The target is molybdopterin-guanine dinucleotide biosynthesis protein B from Euryarchaeota.

Target sequence: MKVIAVVGTKKTGKTTLVEALVRSLAKHGKVGTVKNMVDHPVDRGDTRRHFDAGADVVIGLGEARLLVRRDRGDLESALAELEREGMDYAVVEGFKNSSLFKIVMADIEVSNMVRRVRLPEVDEDLVAELAEMVRGMEDYKTAG

Starting antibody Fv, numbered sequentially along each chain: VH: QVQLQESGPGLVKPSETLSLTCTVSGFSYTKYYDHWVRQAPGKGLEWLGVIDYDGRTSYNTPFTSRLTISVDTSKNQFSLKLSSVTAADTAVYYCARLSPSHRAHWGQGTLVTVSS VL: EIVLTQSPDFQSVTPKEKVTITCRASQSVVLELHWYQQKPDQSPKLLIKHAFKRASGIPSRFSGSGSGTDFTLTINSLEAEDAATYYCQQILSTPHTFGQGTKLEIK

Predicted structure:
């Protein structure tokens, strides 16, 4: 599984680039995502009420299958889940202190930066170039 | 068809300022990175510096006190000024424009000789 | 500053052979390494970007590999027109330094 992180500060365009990368990579294989969230894991509605009542796993069946687990895990466990689900690519939004290869959308210093990108530069040509870069990377090795 | 053309004096006296202009013709990107690279006779390529579309510059360490790169967007031109030149600055000077996706366009190069 | 060291400095090669040129960086550049070809009295021509991606119009006999500090340019089935000097360049951080060059000549 090829893994790339998109990192930066608030309002630098991370989600815009993640969406564009997912759309481009999806032409070539299965794509999963992991997002670093600071809020609670359940947005709202009845599934939120089930979770708050103490359910360890909540499944919602609508236009898609929603799965919420009380055990949030960590970045490594999330990537292992995506690999087990047969994803060819994982695009990670956030986790700037991780060891992942990163596309950086801010003037910050991080390890394993592969490219610095500013939001006004994001167009079809750049996204295609970044997607080709991801496809040519070595497979990510989970811990061990 | 994108073309880059270097222009300026081919002979510069020691202690003076070397001044070159790169003119870009064809379609122009709104977001691009403009570089200067030089090559002394019989030597390898030496990166001098870059200017981006916001006017931000970065220069190679030996040149930080002598080098100025600038852009004139109205004329689709970018320029190099290297002050206090010596014979060691004799080289072929290349301009290059790169898109953010690293589509590269190079000028043909111009020889600048520093001599009395 | 990131120093790039190429090997070999010079190689005499026979047409149809496989040719390998290496570039070693003094610190990791991850994937941000370009390969250029320069023929006598010509400007540099971009061959490979991001360690492995052929630039537009570059023949499939050229390929690149590597990441981190160790990179390779490979020419499968060399042609006479490939006689040139080859440079690696890192573009991860300024200054965007070049390697010292590898000259290929036809035997």
């Amino acid at each position: 599984m090829k893994v790339i992180a998109v990192v930066g500060t608030k309002k630098t365009g991370k989600t815009t680039l993640v969406e564009a990368l997912v759309r481009s990579l999806a032409k070539h294989g299965k794509v999963g995502t992991v997002k670093n969230m600071v809020d609670h894991p359940v947005d709202r509605g009845d599934t939120r009420r089930h979770f708050d009542a103490g359910a360890d796993v909540v499944i919602g069946l609508g236009e898609a299958r929603l799965l919420v687990r009380r055990d949030r895990g960590d970045l490594e466990s999330a990537l292992a889940e995506l690999e087990r689900e047969g994803m060819d690519y994982a695009v990670v939004e956030g986790f700037k202190n991780s060891s992942l290869f990163k596309i950086v959308m801010a003037d910050i210093e991080v390890s394993n930066m592969v490219r610095r990108v500013r939001l006004p530069e994001v167009d079809e040509d750049l996204v295609a170039e970044l997607a080709e870069m991801v496809r040519g990377m070595e497979d990510y090795k989970t811990a061990g | 068809q994108v073309q880059l053309q270097e222009s300026g004096p081919g002979l510069v006296k020691p202690s003076e300022t070397l001044s070159l202009t790169c003119t870009v013709s064809g379609f122009s990107y709104t977001k691009y990175y403009d570089h200067w690279v030089r090559q002394a006779p019989g030597k390898g390529l030496e990166w001098l510096g870059v200017i981006d579309y916001d006017g931000r510059t970065s220069y190679n360490t030996p040149f930080t006190s002598r080098l100025t790169i600038s852009v004139d967007t109205s004329k689709n031109q970018f320029s190099l000024k290297l002050s206090s030149v010596t014979a060691a600055d004799t080289a072929v000077y290349y301009c290059a424009r790169l898109s953010p996706s690293h589509r590269a366009h190079w000028g043909q190069g111009t020889l600048v000789t520093v001599s009395s | 500053e990131i120093v790039l060291t190429q090997s070999p400095d010079f190689q005499s090669v026979t047409p149809k052979e496989k040719v390998t040129i290496t570039c070693r960086a003094s610190q990791s550049v991850v994937l941000e390494l370009h390969w250029y070809q320069q023929k006598p009295d010509q400007s540099p021509k971009l061959l490979i970007k991001h360690a492995f991606k052929r630039a537009s119009g570059i023949p499939s006999r050229f390929s690149g590999s590597g990441s981190g500090t160790d990179f390779t340019l490979t020419i499968n089935s060399l042609e006479a027109e490939d006689a040139a000097t080859y440079y690696c360049q890192q573009i991860l951080s300024t200054p965007h330094t070049f390697g010292q060059g590898t000259k290929l000549e036809i035997k």

All structures and outcomes here are computed predictions, not measurements, and real binding may differ.

## Light-chain Glu32 to Asn

In the starting design, our first reference, light-chain Glu32 rests against target Val114 and forms a salt bridge with Arg115. The variant carrying Asn is predicted to outperform it by a wide margin and becomes the reference.

Asn32 gives up the salt bridge and hydrogen-bonds to the backbone of target Val114, while heavy-chain Ser101 and light-chain His50 lose interactions with target Glu129. A short, neutral amide apparently suits this stretch of backbone better than a carboxylate, which is costly to strip of water.

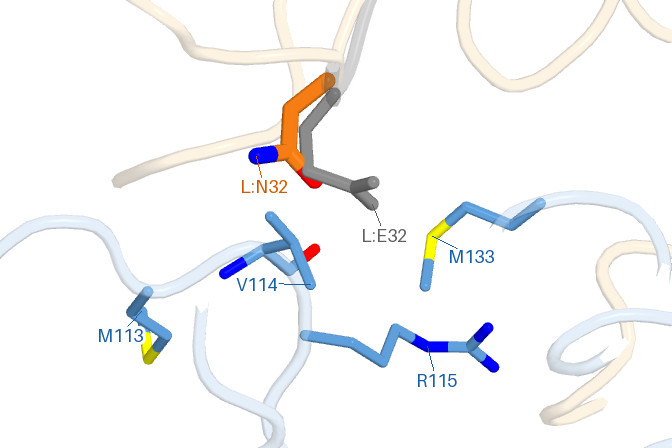
Light-chain Glu32 (gray) to Asn (orange), with target Met113, Val114, Arg115 and Met133 in blue. Here and below, any dashes link polar atoms that lie close in one sampled model; some don't hold up in repeat predictions, and the text doesn't count them.

## Heavy-chain His102 to Asn

Heavy-chain His102, in CDR-H3, lies against target Arg115 and hydrogen-bonds to Glu129. With Asn here, predicted affinity hardly moves, and the reference stands.

Asn102 only grazes those residues, but light-chain His50 regains its hydrogen bond to target Glu129, which may offset the loss.

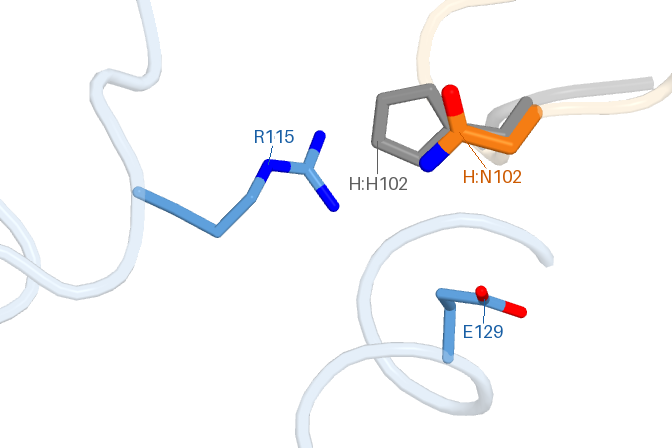
Heavy-chain His102 to Asn, beside target Arg115 and Glu129.

## Light-chain Lys49 to Ser and Phe52 to Leu

Light-chain Lys49, a framework residue, pairs with target Glu129, while Phe52 in CDR-L2 covers target Met133 and Gly136. Together, the replacements are expected to loosen binding, so neither is kept.

Ser49 loses the salt bridge, and Leu52 only brushes target Gly136 and Met137. Either loss could account for the decline.

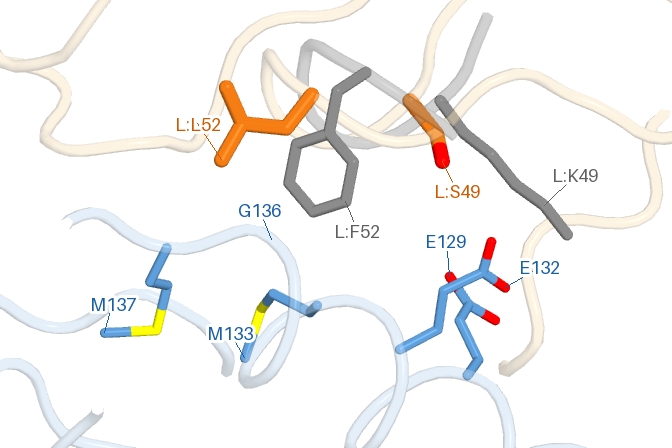
Light-chain Lys49 to Ser and Phe52 to Leu, with target Glu129, Met133, Gly136 and Met137.

## Heavy-chain Asp54 to Thr, light-chain Phe52 to Ile

This variant alters heavy-chain Asp54, a CDR-H2 salt-bridge partner of target Arg118, along with the light-chain ring over target Met133 and Gly136. The computed outcome is a steep decline, and the reference is unchanged.

Thr54 scarcely reaches target Arg118, Ile52 retains only Gly136, and heavy-chain His102 loses its contacts too. Lost charge pairing and reduced nonpolar contact may both contribute.

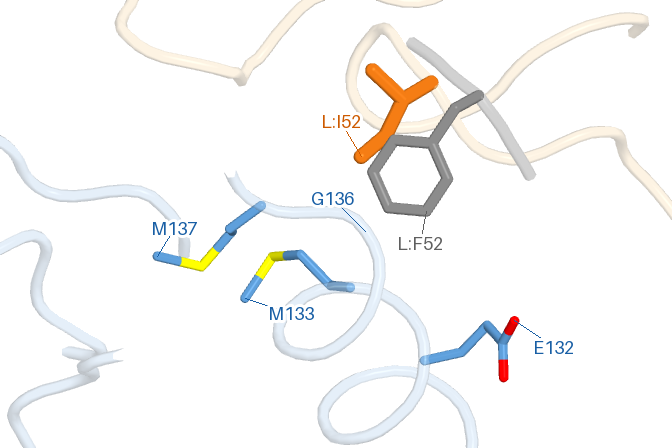
Light-chain Phe52 to Ile, near target Met133, Gly136 and Met137.

## Heavy-chain His102 to Arg, light-chain Lys53 to Thr

Heavy-chain His102 contacts target Arg115 and Glu129, and light-chain Lys53 makes a salt bridge with target Glu132. Carrying both replacements, the binder beats the reference in predicted binding and takes its place.

Arg102 lies along target Arg115 and Glu129 despite the like charge of Arg115, and Thr53 touches Glu132 without a salt bridge. These contacts do not readily explain the gain. It may come from closer seating nearby, as light-chain His50 now reaches target Met133 and light-chain Phe52 reaches target Met137.

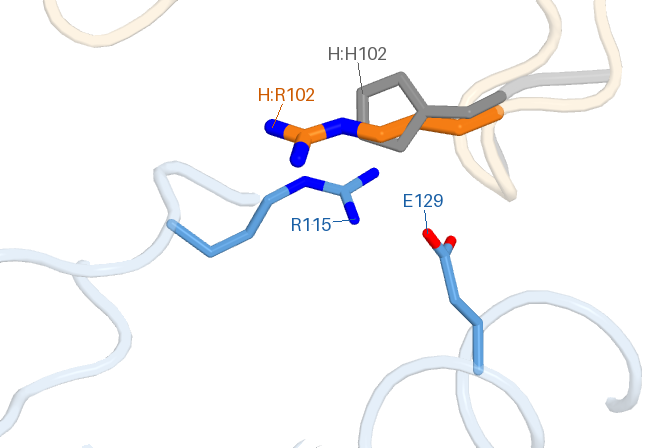
Heavy-chain His102 to Arg, with target Arg115 and Glu129.

## Heavy-chain Pro100 to Arg, light-chain Asn32 to Ile

Heavy-chain Pro100 sits against target Glu121 and makes a backbone hydrogen bond with Arg115. In the current reference, light-chain Asn32 bonds to the backbone of target Met113 and touches Val114. Under these replacements, modelled affinity falls sharply, and both are dropped.

The binder can no longer be placed reliably, so new contacts cannot be read. Losing proline may loosen CDR-H3, and an Ile side chain cannot hydrogen-bond, but the two effects are not separated.

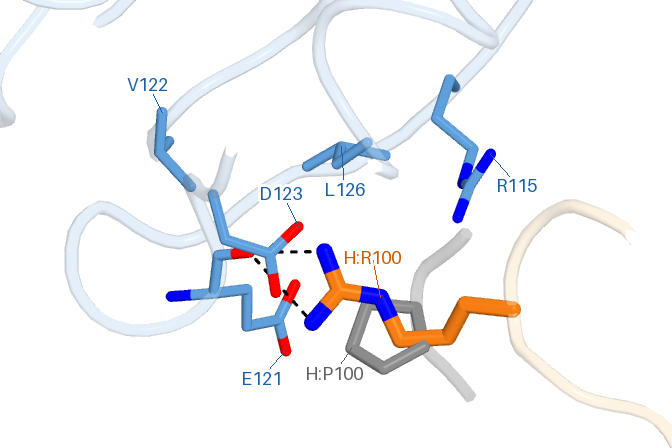
Heavy-chain Pro100 to Arg, with target Arg115, Glu121 and Leu126.

## Heavy-chain Tyr53 to Asp and Ser101 to Asn

Heavy-chain Tyr53 lies against target Arg118 and Glu121 and hydrogen-bonds to both, while heavy-chain Ser101 touches target Asp125. The pair is predicted to leave binding much weaker and is not carried forward.

Again the model finds no trustworthy arrangement. Plausibly, Asp53 sacrifices the ring's reach and brings negative charge toward target Glu121, though Asn101 may also be responsible.

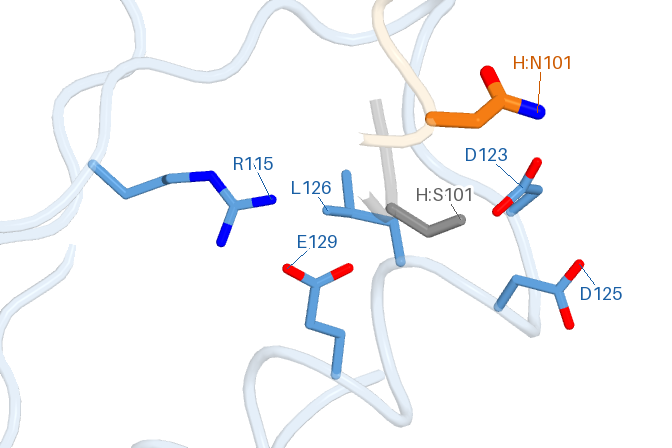
Heavy-chain Ser101 to Asn, with target Arg115, Asp125 and Glu129.

## Heavy-chain Arg103 to Asp, light-chain Phe52 to Tyr

Heavy-chain Arg103 forms a salt bridge with target Asp125, and light-chain Phe52 spans target Met133, Gly136 and Met137. The predicted result of replacing both is a large decline, so the reference holds.

Asp103 makes no stable target contact, whereas Tyr52 keeps the ring's contacts and adds hydrogen bonds to the backbone of both methionines. Charge reversal beside an acidic helix seems the likelier cause, although a cost from the hydroxyl cannot be excluded.

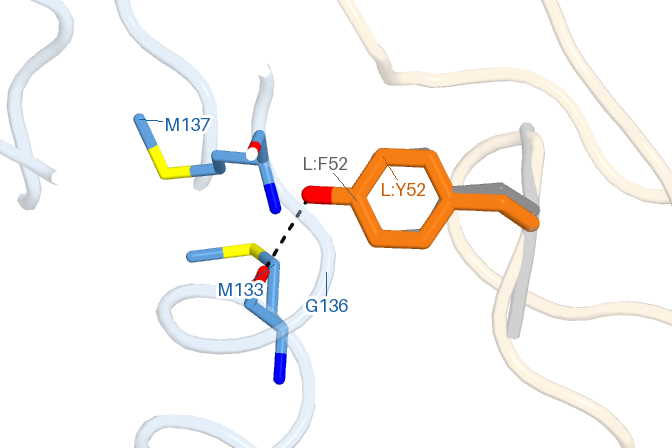
Light-chain Phe52 to Tyr, beside target Met133, Gly136 and Met137.

## Light-chain Asn32 to Met and Thr53 to Arg

Light-chain Asn32 engages the target at Met113 and Val114, and light-chain Thr53 leans on target Glu132. This variant falls far short of the reference in predicted binding and is set aside.

Met32 still touches target Val114 but loses the backbone hydrogen bond, while Arg53 meets Glu129 and Glu132 without forming a salt bridge. The result fits a preference for a small polar residue at 32, without isolating it.

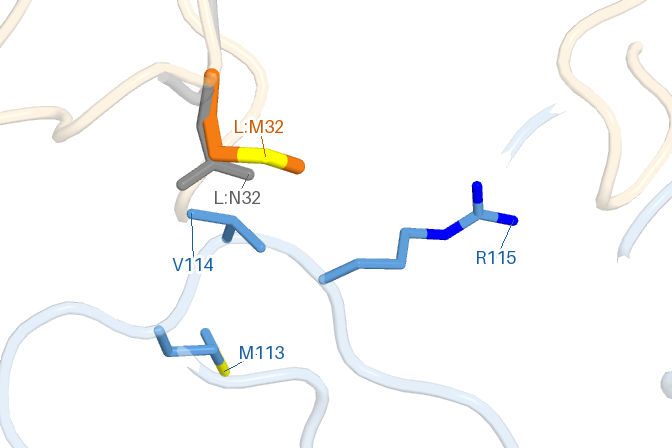
Light-chain Asn32 to Met, with target Met113, Val114 and Arg115.

## Heavy-chain Arg102 to Phe, light-chain Thr53 to Leu

Heavy-chain Arg102 touches target Glu129 and the similarly charged Arg115, while light-chain Thr53 contacts only target Glu132. With these replacements, computed affinity rises, and the variant becomes the reference.

Phe102 rests on target Arg115 without charge repulsion, and Leu53 extends to Met133 as well as Glu132. Heavy-chain Ser101 and light-chain His50 also gain contact with target Glu129 and Arg115, respectively. Relief of repulsion and added hydrophobic contact are both reasonable explanations.

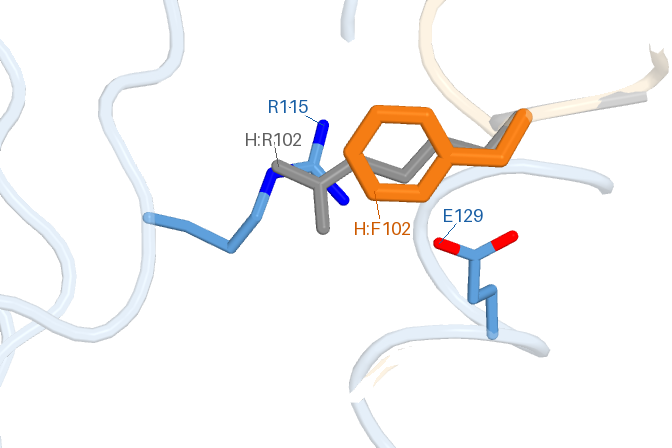
Heavy-chain Arg102 to Phe, beside target Arg115 and Glu129.

## Heavy-chain Phe102 to Leu

The ring of heavy-chain Phe102 lies on target Arg115. Leu is expected to leave binding about as tight, and Phe stays in the reference.

Leu102 keeps that contact, although light-chain Lys49 and His50 lose interactions with target Glu129. Aromaticity therefore seems unnecessary here.

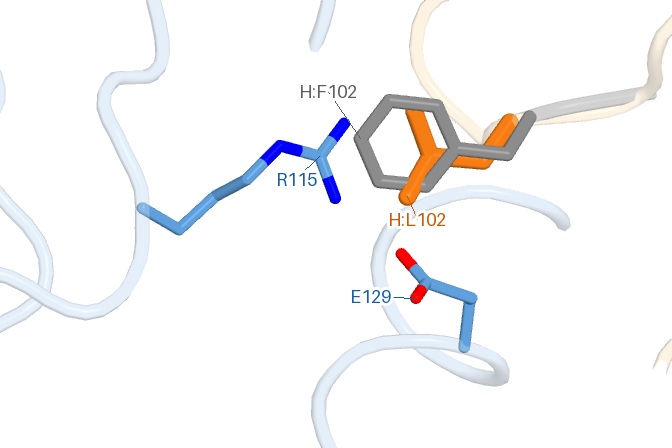
Heavy-chain Phe102 to Leu, with target Arg115 and Glu129.

## Light-chain Val30 to Asp

Light-chain Val30, in CDR-L1, nestles against target Phe101, Asn112 and Met113. With Asp, the modelled outcome is a severe loss of binding, so Val is retained.

Asp30 hydrogen-bonds to the backbone of target Asn112 and Met113 but leaves Phe101, and light-chain Asn32 slips off target Val114. The new bonds probably cannot repay the cost of putting a charge on a largely nonpolar patch.

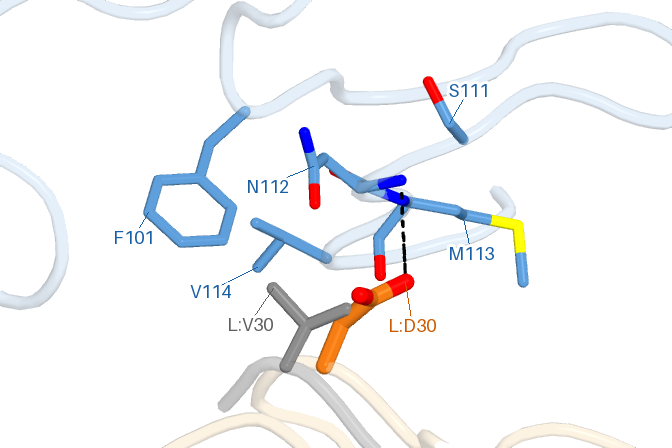
Light-chain Val30 to Asp, near target Phe101, Asn112, Met113 and Val114.

## Light-chain Val30 to Ala and Leu53 to Ser

Light-chain Val30 occupies that same patch, and light-chain Leu53 covers target Glu132 and Met133. The variant with both shorter side chains is predicted to underperform the reference and is not kept.

Ala30 holds target Phe101 and Asn112 but loses Met113, Ser53 hardly reaches its neighbours, and contacts with target Glu129 thin out. Reduced nonpolar contact at either position could be responsible.

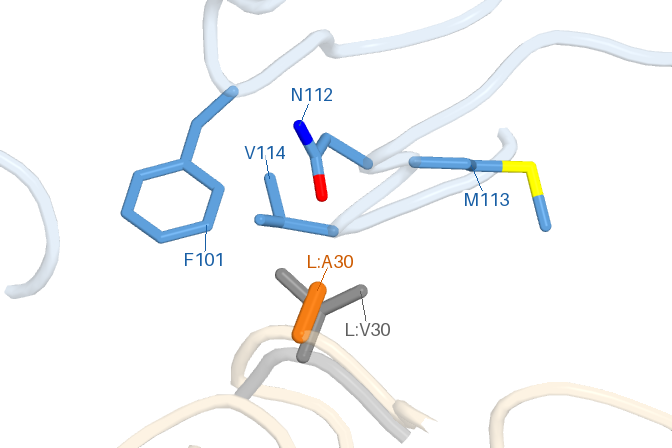
Light-chain Val30 to Ala, with target Phe101, Asn112 and Met113.

## Light-chain Phe52 to Glu

Light-chain Phe52 lies across target Met133, Gly136 and Met137. Under Glu, predicted affinity drops steeply, and the reference remains.

Glu52 touches only target Gly136, and light-chain His50 also loses target Met133. A glycine flanked by methionines probably offers a flat, oily surface that suits a ring and gives a carboxylate little in return.

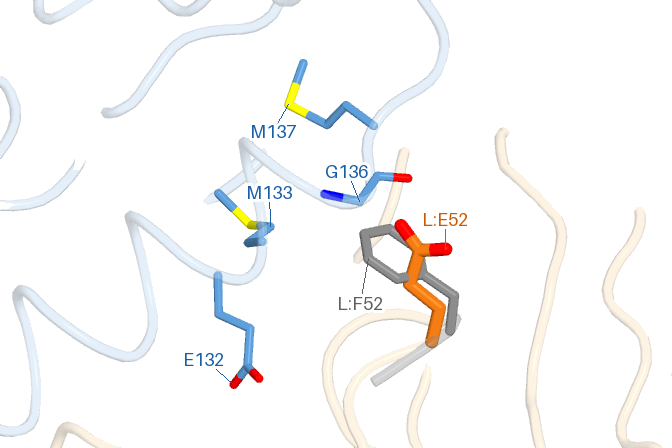
Light-chain Phe52 to Glu, with target Glu132, Met133, Gly136 and Met137.

## What the target wants

The best-ranked variant carries light-chain Glu32 to Asn and Lys53 to Leu, with heavy-chain His102 to Phe. Its interface is confidently modelled, and its predicted binding is far better than that of the start.

Its sequence: VH: QVQLQESGPGLVKPSETLSLTCTVSGFSYTKYYDHWVRQAPGKGLEWLGVIDYDGRTSYNTPFTSRLTISVDTSKNQFSLKLSSVTAADTAVYYCARLSPSFRAHWGQGTLVTVSS VL: EIVLTQSPDFQSVTPKEKVTITCRASQSVVLNLHWYQQKPDQSPKLLIKHAFLRASGIPSRFSGSGSGTDFTLTINSLEAEDAATYYCQQILSTPHTFGQGTKLEIK

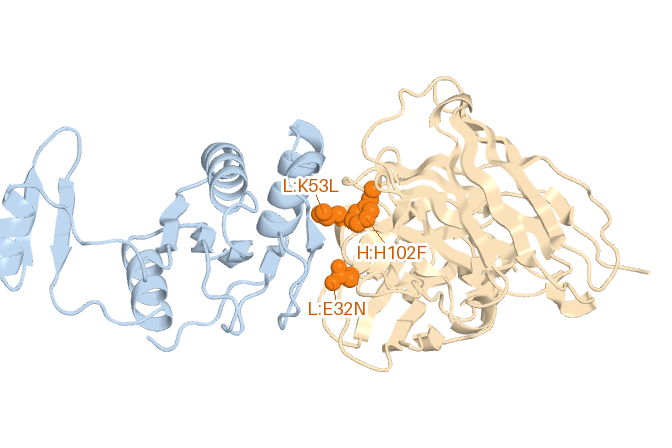
The whole final complex, with the target pale blue, the binder pale orange and side chains that differ from the start as orange spheres.

On the light chain, the predictions most clearly favor a small neutral amide at 32 for the target backbone around Met113 and Val114, nonpolar Val at 30 against target Phe101, and Phe at 52 over the methionine patch. An acidic residue fares far worse at each, even when it makes a salt bridge or hydrogen bonds. Paired replacements also point, less firmly, to Leu at 53 and to Lys at 49 opposite target Glu129.

On the heavy chain, Tyr33, Asp52, Tyr53 and Asp54 hold target Arg118, with the tyrosines also engaging Glu121. The predictions favor keeping heavy-chain Tyr53, Asp54, Pro100, Ser101 and Arg103, though each is tested only in a pair. Heavy-chain position 102 appears more tolerant, with Phe and Leu serving about equally. Overall, the predictions favor preserving these polar anchors and covering the nonpolar patches, while avoiding shorter side chains on those patches and new negative charge there or beside the target's acidic helix.